Substitutions in a minibinder against a Microbacterium SseB family protein

The binder covers a largely helical face of the target, an SseB family protein from Microbacterium, together with neighbouring loops and the edge of a strand. The surface mixes aliphatic and aromatic side chains with threonines, glutamines and arginines. All structures and binding effects described here come from computation, not measurement.

Target sequence: MTEPTVVDLAILQAREQRLTMQTVLWTFAASTVYVPSGGDPGEDFRGFQPVYYPGASERVLAVFTDPDLASELDALAPWMVTFTGADLIRRMPAGEGLVVNAGSSVGFELPAAGLAAFRQELDAARGLAQS

Starting 90-residue minibinder, which serves as the first lead: MSEEEKASKEILDALEKQEKKEGKLDEDNFILEDMKKSLKKEKKIFEKFKDPDREKKADNYLVKGFKFLGEEEEVDYSDVEEEVKEVLND

This is the structural model for those sequences.
Amino acid sequence: MTEPTVVDLAILQAREQRLTMQTVLWTFAASTVYVPSGGDPGEDFRGFQPVYYPGASERVLAVFTDPDLASELDALAPWMVTFTGADLIRRMPAGEGLVVNAGSSVGFELPAAGLAAFRQELDAARGLAQS
Amino acid sequence: MSEEEKASKEILDALEKQEKKEGKLDEDNFILEDMKKSLKKEKKIFEKFKDPDREKKADNYLVKGFKFLGEEEEVDYSDVEEEVKEVLND
């Protein structure tokens, strides 16, 4: 097990009710995250083949705080793409959710509706910073 | 200092240390500033709903559907899909 990331720590603290789920999302947005890909994405992302799992109501994109946590997907998705969490959230298609650290006890799932609400917060914050 | 305040400070300190050590990959620094604002609101939320029984934590309804992994038998994560999607929204 590698050293826990800041996102991992936020998840643990929120599970213990010392942080809100909102703060977990902001910590995620501020951090580097890893998205496994079945193909080499290239500079224009044409080969990007992200991994999805079935979610509670819609599919969820597999994201990891540490590439070592994605080892069960190595054969299926041998490439790894990095994003900031904020950049990933802004780029994701509407109607999809997110799962962070699938297969680990230090993770979370967020359906498309919750993700859309958080994306609006990110957009609003970006607008205030630019004005 | 309350446990909530300690947790918030630890996360903020860790994020600032991470930024100094590795540098940010994006060019927008607003995220850390908004993180600080979120943490201030968080203190007020916990103070308003202070409860010695932590098992009755208030739901964060602003994050609809958020669910910690590993607490229940739920979505089958053995069934995965790969697809060549259009480039992410840009």

Target residues are always identified as such, and all others belong to the binder.

1. Phe46→Tyr adds a hydroxyl to a helix 2 ring that lies against the target loop from Gln17 to Thr20. The model suggests that this leaves affinity lower than before. The variant cannot be placed reliably on the target, so its contacts are unknown. The hydroxyl may lack room or a hydrogen-bond partner there. Phe46 stays.

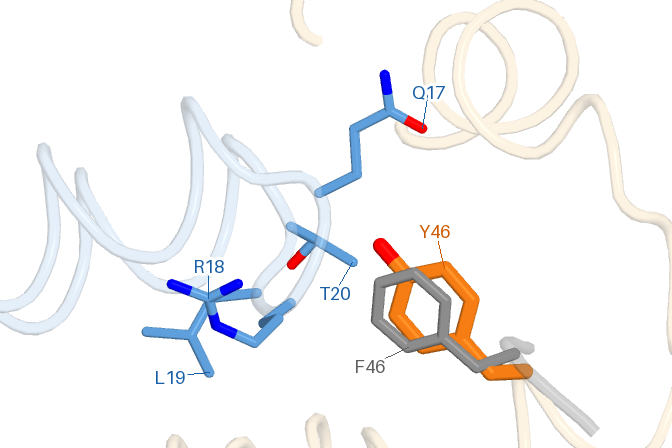
Phe46→Tyr, with the old side chain gray, the new one orange, and target Gln17, Arg18, Leu19 and Thr20 blue. The close-ups each come from a single predicted structure, whose polar contacts are dashed; the discussion ignores those that don't recur across predictions.

2. Lys64→Met/Leu69→Trp alters the long loop after helix 3. Lys64 only grazes the target, while Leu69 rests on target Val99, Gly107 and Phe108 and makes backbone hydrogen bonds to target Arg15 and Gly107. Relative to the current lead, the pair is predicted to make a poorer binder. No dependable binding mode emerges. Tryptophan could crowd those backbone bonds, but the two effects cannot be separated, and neither substitution is kept.

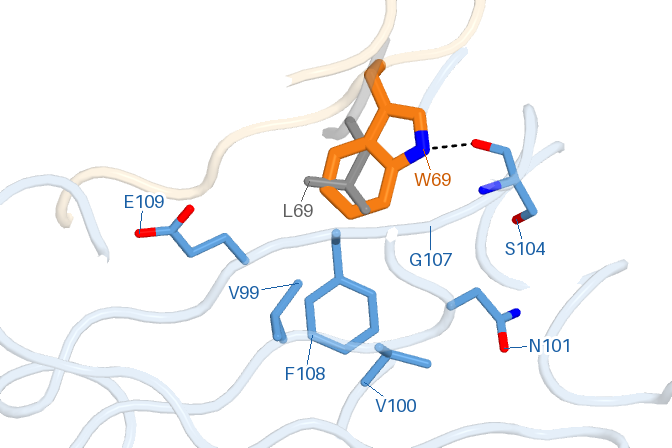
Leu69→Trp near target Val99, Ser104, Gly107 and Phe108.

3. Gly65→Ser/Phe66→Leu changes the same loop. Gly65 brushes target Glu109 and Pro111, and Phe66 sits in a hydrophobic pocket formed by target Met21, Val24, Leu25, Phe108 and Leu110. For this variant, predicted affinity declines, and its placement is uncertain. Leucine may underfill the pocket, or serine may restrict a bend that glycine allows. The current lead stands.

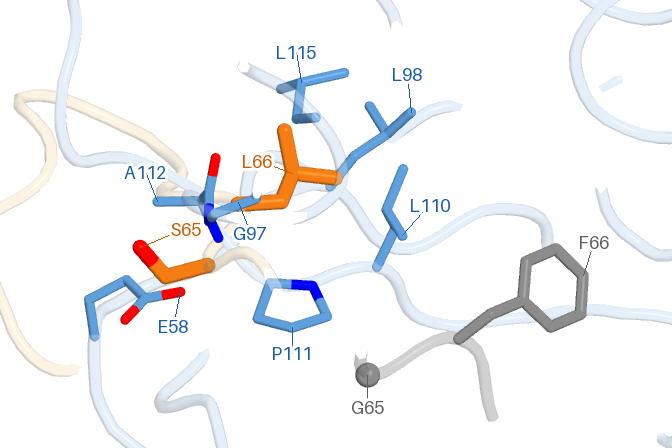
Gly65→Ser/Phe66→Leu laid onto the earlier design's pose, with target residues including Leu110, Pro111 and Leu115.

4. Ala14→Phe/Leu15→Ser/Glu42→Lys spans helices 1 and 2. Ala14 touches target Val6, Leu15 touches target Val6 and Thr27, and Glu42 hydrogen-bonds to target Thr20 and Thr23. With the current lead as the baseline, the combination sharply lowers computed affinity and is dropped. No trustworthy complex results. Lysine cannot accept hydrogen bonds as glutamate does, a plausible cause, although the helix 1 changes may contribute.

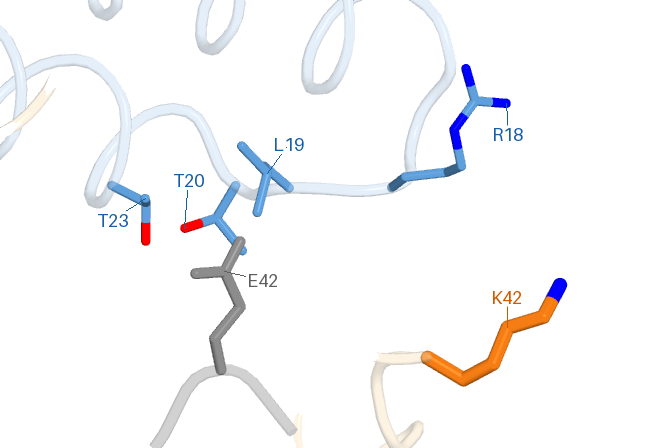
Glu42→Lys laid onto the earlier design's pose, beside target Arg18, Leu19, Thr20 and Thr23.

5. Ala14→Ser/Asn60→Asp/Phe66→Ile replaces the alanine beside target Val6, a helix 3 residue without a lasting contact, and the ring in the pocket. The sequence containing them is expected to bind much more loosely and is set aside. Its contacts are unresolved. Branched isoleucine may substitute poorly for a flat ring, in line with step 3, but neither step isolates position 66.

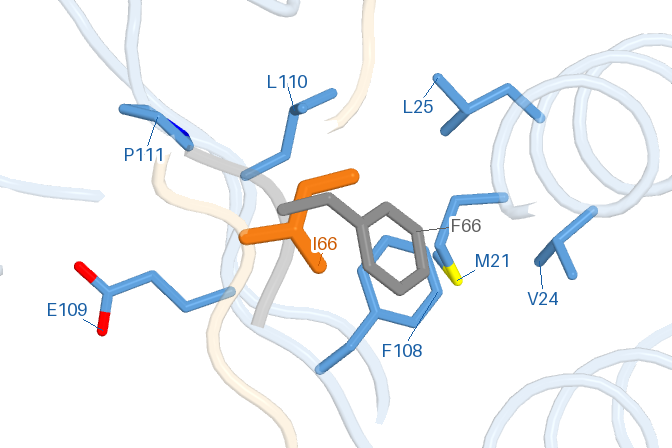
Phe66→Ile among target Met21, Val24, Leu25, Phe108 and Leu110.

6. Glu4→Phe/Glu55→Leu exchanges two acids for hydrophobic residues. Glu4 in helix 1 lies against target Arg18, and Glu55 in helix 3 scarcely reaches target Gln17. The model suggests that the pair leaves affinity much higher than before. Phe4 meets target Leu19, and Leu55 settles against target Gln17. The binder also shifts, gaining a hydrogen bond from Ser38 to target Trp26 while giving up contacts such as Ala7 with target Gln13. Nonpolar side chains probably cost less to bury here than carboxylates, though neither substitution can be credited alone. This variant becomes the current lead.

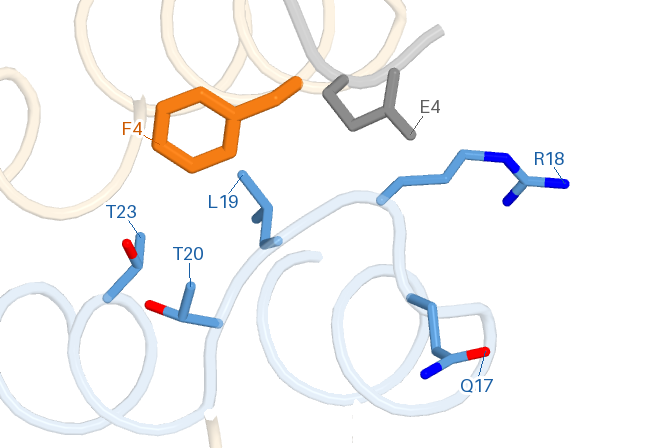
Glu4→Phe near target Gln17, Arg18, Leu19, Thr20 and Thr23.

7. Phe66→Glu puts an acid in place of the ring that contacts target Met21, Val24, Leu25, Phe108 and Leu110. Relative to the current lead, it makes a far poorer binder in the prediction, with no reliable bound arrangement. The likely reason is that the pocket loses its hydrophobic filling and has nothing to offset a buried charge. Phe66 is retained.

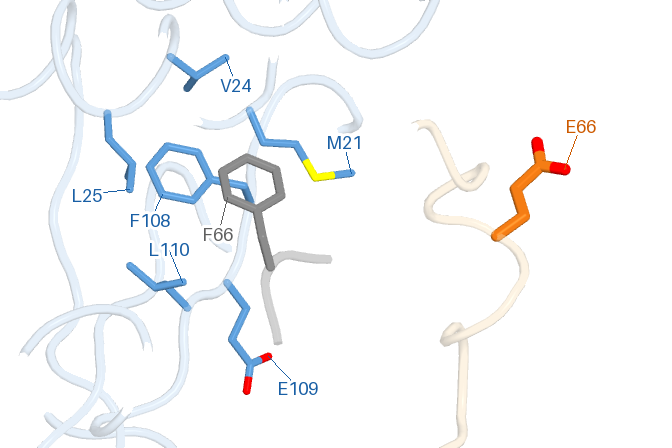
Phe66→Glu laid onto the earlier design's pose, among target Met21, Val24, Leu25, Phe108 and Leu110.

8. Ile31→Val trims one carbon from a helix 2 residue touching target Trp26, Ala29 and Ala30. For this variant, modelled affinity holds about steady. Valine reaches the same residues, and Lys56 picks up target Met21. The extra carbon appears dispensable, but with no clear gain the current lead keeps isoleucine.

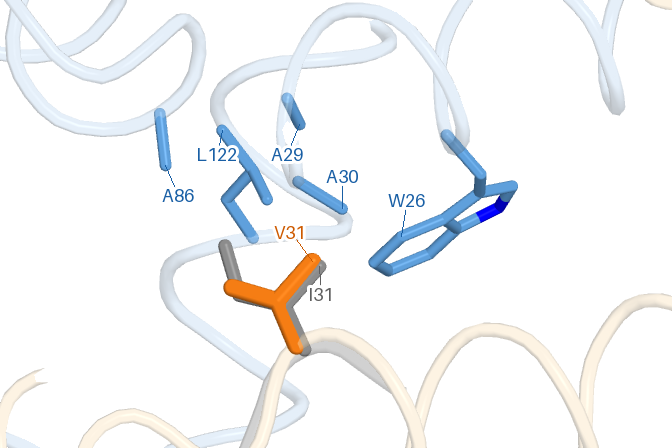
Ile31→Val beside target Trp26, Ala29 and Ala30.

9. Met35→Asn/Glu42→Ser/Val63→His alters helix 2 and the loop. Met35 leans on target Trp26, Glu42 hydrogen-bonds to target Thr20 and Thr23, and Val63 covers target Met21, Gln22 and Leu25. Against the current lead, the set greatly lowers predicted affinity and is not kept. In a shifted complex, Asn35 still touches target Trp26, Ser42 bonds only to target Thr20, and His63 has no stable partner. Ser38 also loses target Trp26. Lost hydrogen bonds and lost hydrophobic cover may both matter.

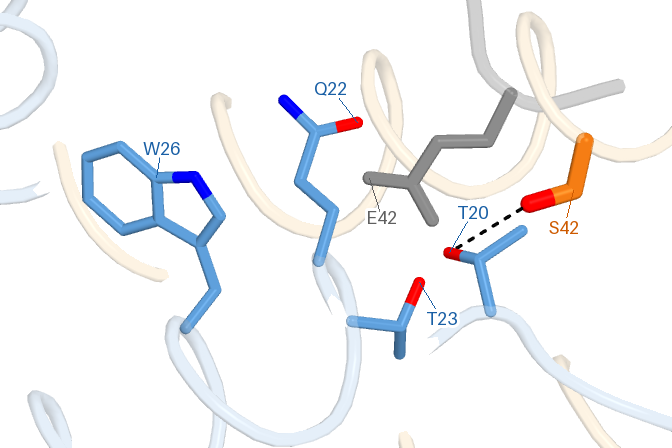
Glu42→Ser with target Thr20, Gln22, Thr23 and Trp26.

10. Asp34→Ile replaces a helix 2 carboxylate lying against target Trp26 and Ala125. The sequence containing it is predicted to bind more tightly. Isoleucine keeps both partners, which suggests that a hydrocarbon suits the indole ring and methyl group better than a charge does. Other contacts rearrange: Asp28 gains a hydrogen bond to target Thr84, for example, and Ile31 leaves target Trp26. Ile34 joins the current lead.

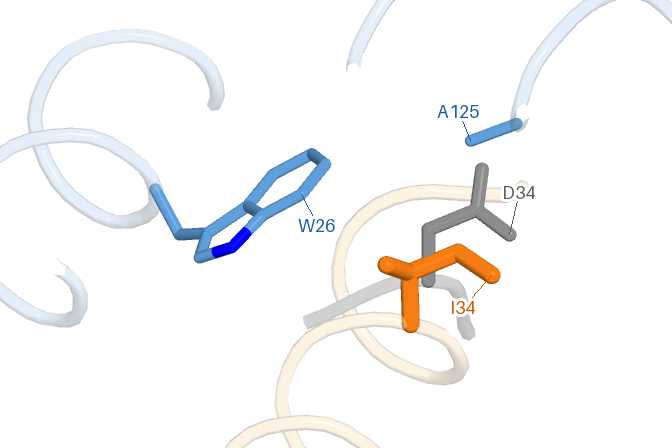
Asp34→Ile with target Trp26 and Ala125.

11. Leu15→Asn/Glu19→Leu/Asp28→Leu redistributes polarity across helices 1 and 2. Leu15 touches target Val6, Glu19 has no persistent contact, and Asp28 hydrogen-bonds to target Thr84. The model suggests that affinity ends up higher than before. Asn15 hydrogen-bonds to target Thr27, both new leucines lie against target Ala30, and Lys24 bonds to target Thr32, while Phe4 loses target Leu19. Pairing a threonine and covering an alanine plausibly outweigh the losses, though the individual contributions are unknown. All three substitutions are carried forward.

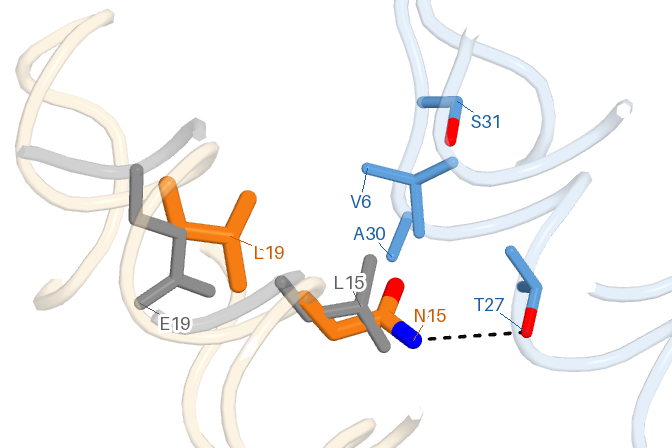
Leu15→Asn/Glu19→Leu near target Val6, Thr27, Ala30 and Ser31.

12. Ile11→Ala/Leu55→Thr shortens two side chains. Ile11 in helix 1 fits among target Ala10, Leu19 and Thr23, and Leu55 contacts target Gln17. Relative to the current lead, the pair is computed to make a much poorer binder, and no credible complex is found. Reduced hydrophobic contact at either site could be responsible. Both substitutions are discarded.

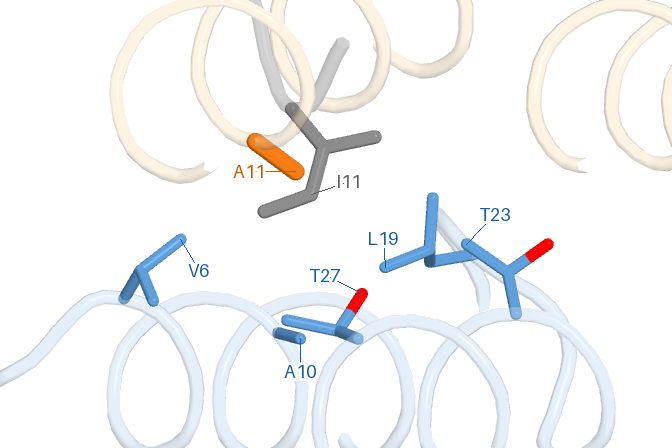
Ile11→Ala with target Val6, Ala10, Leu19, Thr23 and Thr27.

13. Ala14→Leu enlarges the helix 1 residue next to target Val6. For this variant, predicted affinity is essentially unchanged. Leucine touches the same valine and nothing new, so its added bulk probably faces solvent. That tolerance hints that size at position 14 is not the main difficulty in step 4, although phenylalanine is larger still. Ala14 stays.

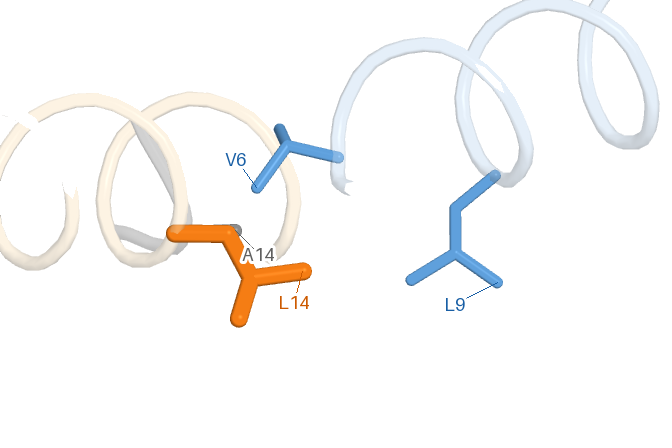
Ala14→Leu beside target Val6 and Leu9.

14. Leu28→Phe introduces a ring where helix 2 meets target Ala30. With the current lead as the baseline, computed affinity stays about level. Phenylalanine contacts target Thr84 instead, apparently trading one small contact for another of similar value. The current lead keeps Leu28.

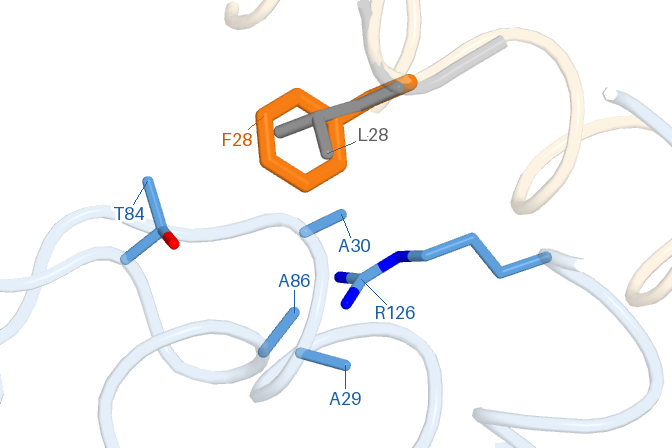
Leu28→Phe near target Ala29, Ala30, Thr84, Ala86 and Arg126.

15. Asp59→Trp replaces a helix 3 residue that touches target Thr20 and Met21 and hydrogen-bonds to the latter's backbone. The sequence containing it is expected to bind far more loosely. Tryptophan touches both residues and also target Gln17, but the hydrogen bond is gone, and Phe46 loses target Gln17, Arg18 and Leu19. The indole seems both to remove a well-placed acceptor and to displace a neighbouring ring. Asp59 remains.

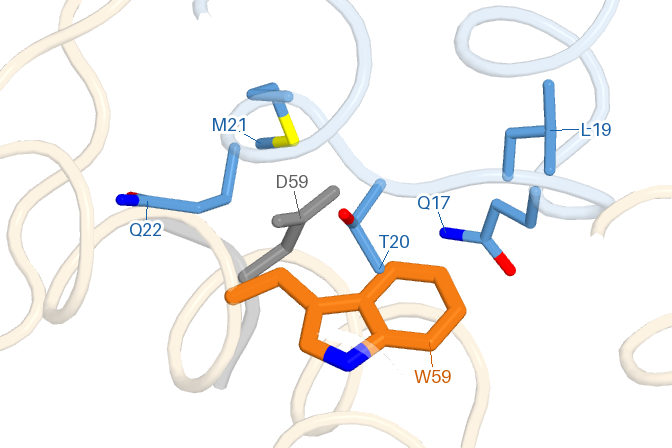
Asp59→Trp with target Gln17, Leu19, Thr20, Met21 and Gln22.

16. Ile11→Asn swaps the hydrocarbon among target Ala10, Leu19 and Thr23 for an amide of similar size. The model suggests that this leaves affinity much lower than before, and it gives no settled placement. Read alongside step 12, the result points to a site that needs a sizeable nonpolar side chain. Ile11 is kept.

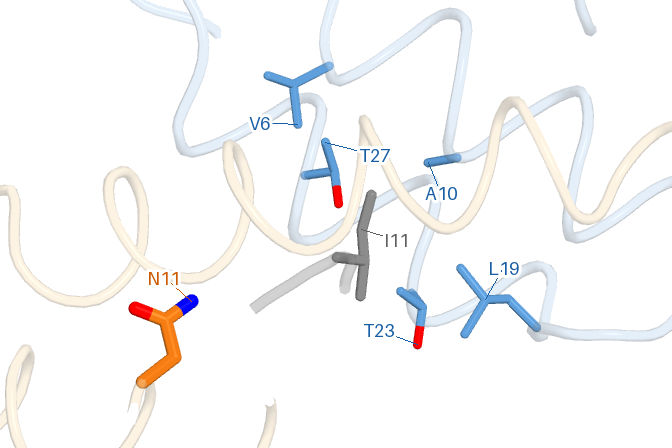
Ile11→Asn laid onto the earlier design's pose, near target Ala10, Leu19 and Thr23.

17. Leu69→Thr puts a small polar residue at the loop position that rests on target Val99, Gly107 and Phe108. Relative to the current lead, it is predicted to make a roughly equivalent binder. Threonine gives up target Val99 and Phe108, keeps the backbone hydrogen bonds to target Arg15 and Gly107, and adds a bond to the backbone of target Ser104. The main chain may do much of the work here, or the new bond may repay the lost packing. The current lead is unchanged.

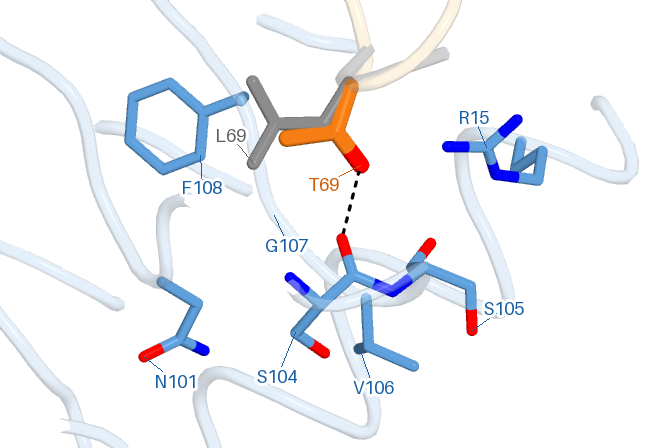
Leu69→Thr near target Arg15, Ser104, Gly107 and Phe108.

18. Phe66→Ala leaves a methyl group where the ring meets target Met21, Val24, Leu25, Phe108 and Leu110. For this variant, modelled affinity declines steeply. Alanine only skims the target, and Asn60 loses target Met21. New contacts elsewhere, including Lys64 with target Gly114, do not compensate. Since no charge is introduced, an unfilled pocket is the likely cause. Phe66 stays.

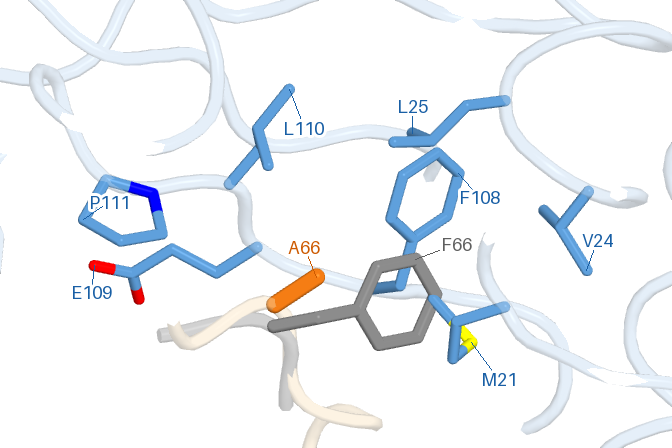
Phe66→Ala among target Met21, Val24, Leu25, Phe108 and Leu110.

The best design overall is the lead from step 11, carrying Glu4→Phe/Leu15→Asn/Glu19→Leu/Asp28→Leu/Asp34→Ile/Glu55→Leu. It is predicted to bind far better than the start, and its interface is modelled with confidence.

Final sequence: MSEFEKASKEILDANEKQLKKEGKLDELNFILEIMKKSLKKEKKIFEKFKDPDRLKKADNYLVKGFKFLGEEEEVDYSDVEEEVKEVLND

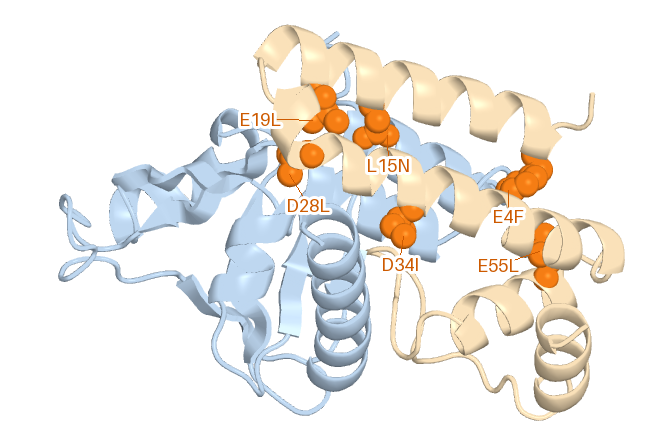
The final complex, with the target pale blue, the binder pale orange, and side chains that differ from the start as orange spheres.

The predictions favor two hydrophobic anchors: phenylalanine at binder position 66, filling the pocket around target Met21, Leu25 and Phe108, and isoleucine at 11, against target Ala10, Leu19 and Thr23. Along the target loop from Gln17 to Thr20, they prefer Phe46 to tyrosine, and nearby they prefer Asp59, which accepts a hydrogen bond from the target Met21 backbone, to tryptophan. Glu42 probably matters as an acceptor for target Thr20 and Thr23, although it is only ever changed in combination.

Around target Trp26 and Ala30, the predictions favor nonpolar side chains over acids, most clearly Ile34. Leucines at 19 and 28 with Asn15 are supported only as a group. The same holds for Leu55 with Phe4, which has no steady contact in the final complex. There is some latitude at 14 (alanine or leucine), 28 (leucine or phenylalanine), 31 (isoleucine or valine) and 69 (leucine or threonine, with the backbone bonds intact). The changes to avoid, on these predictions, are shrinking an anchor, making it polar or charged, and trading a well-placed hydrogen-bond acceptor for bulk.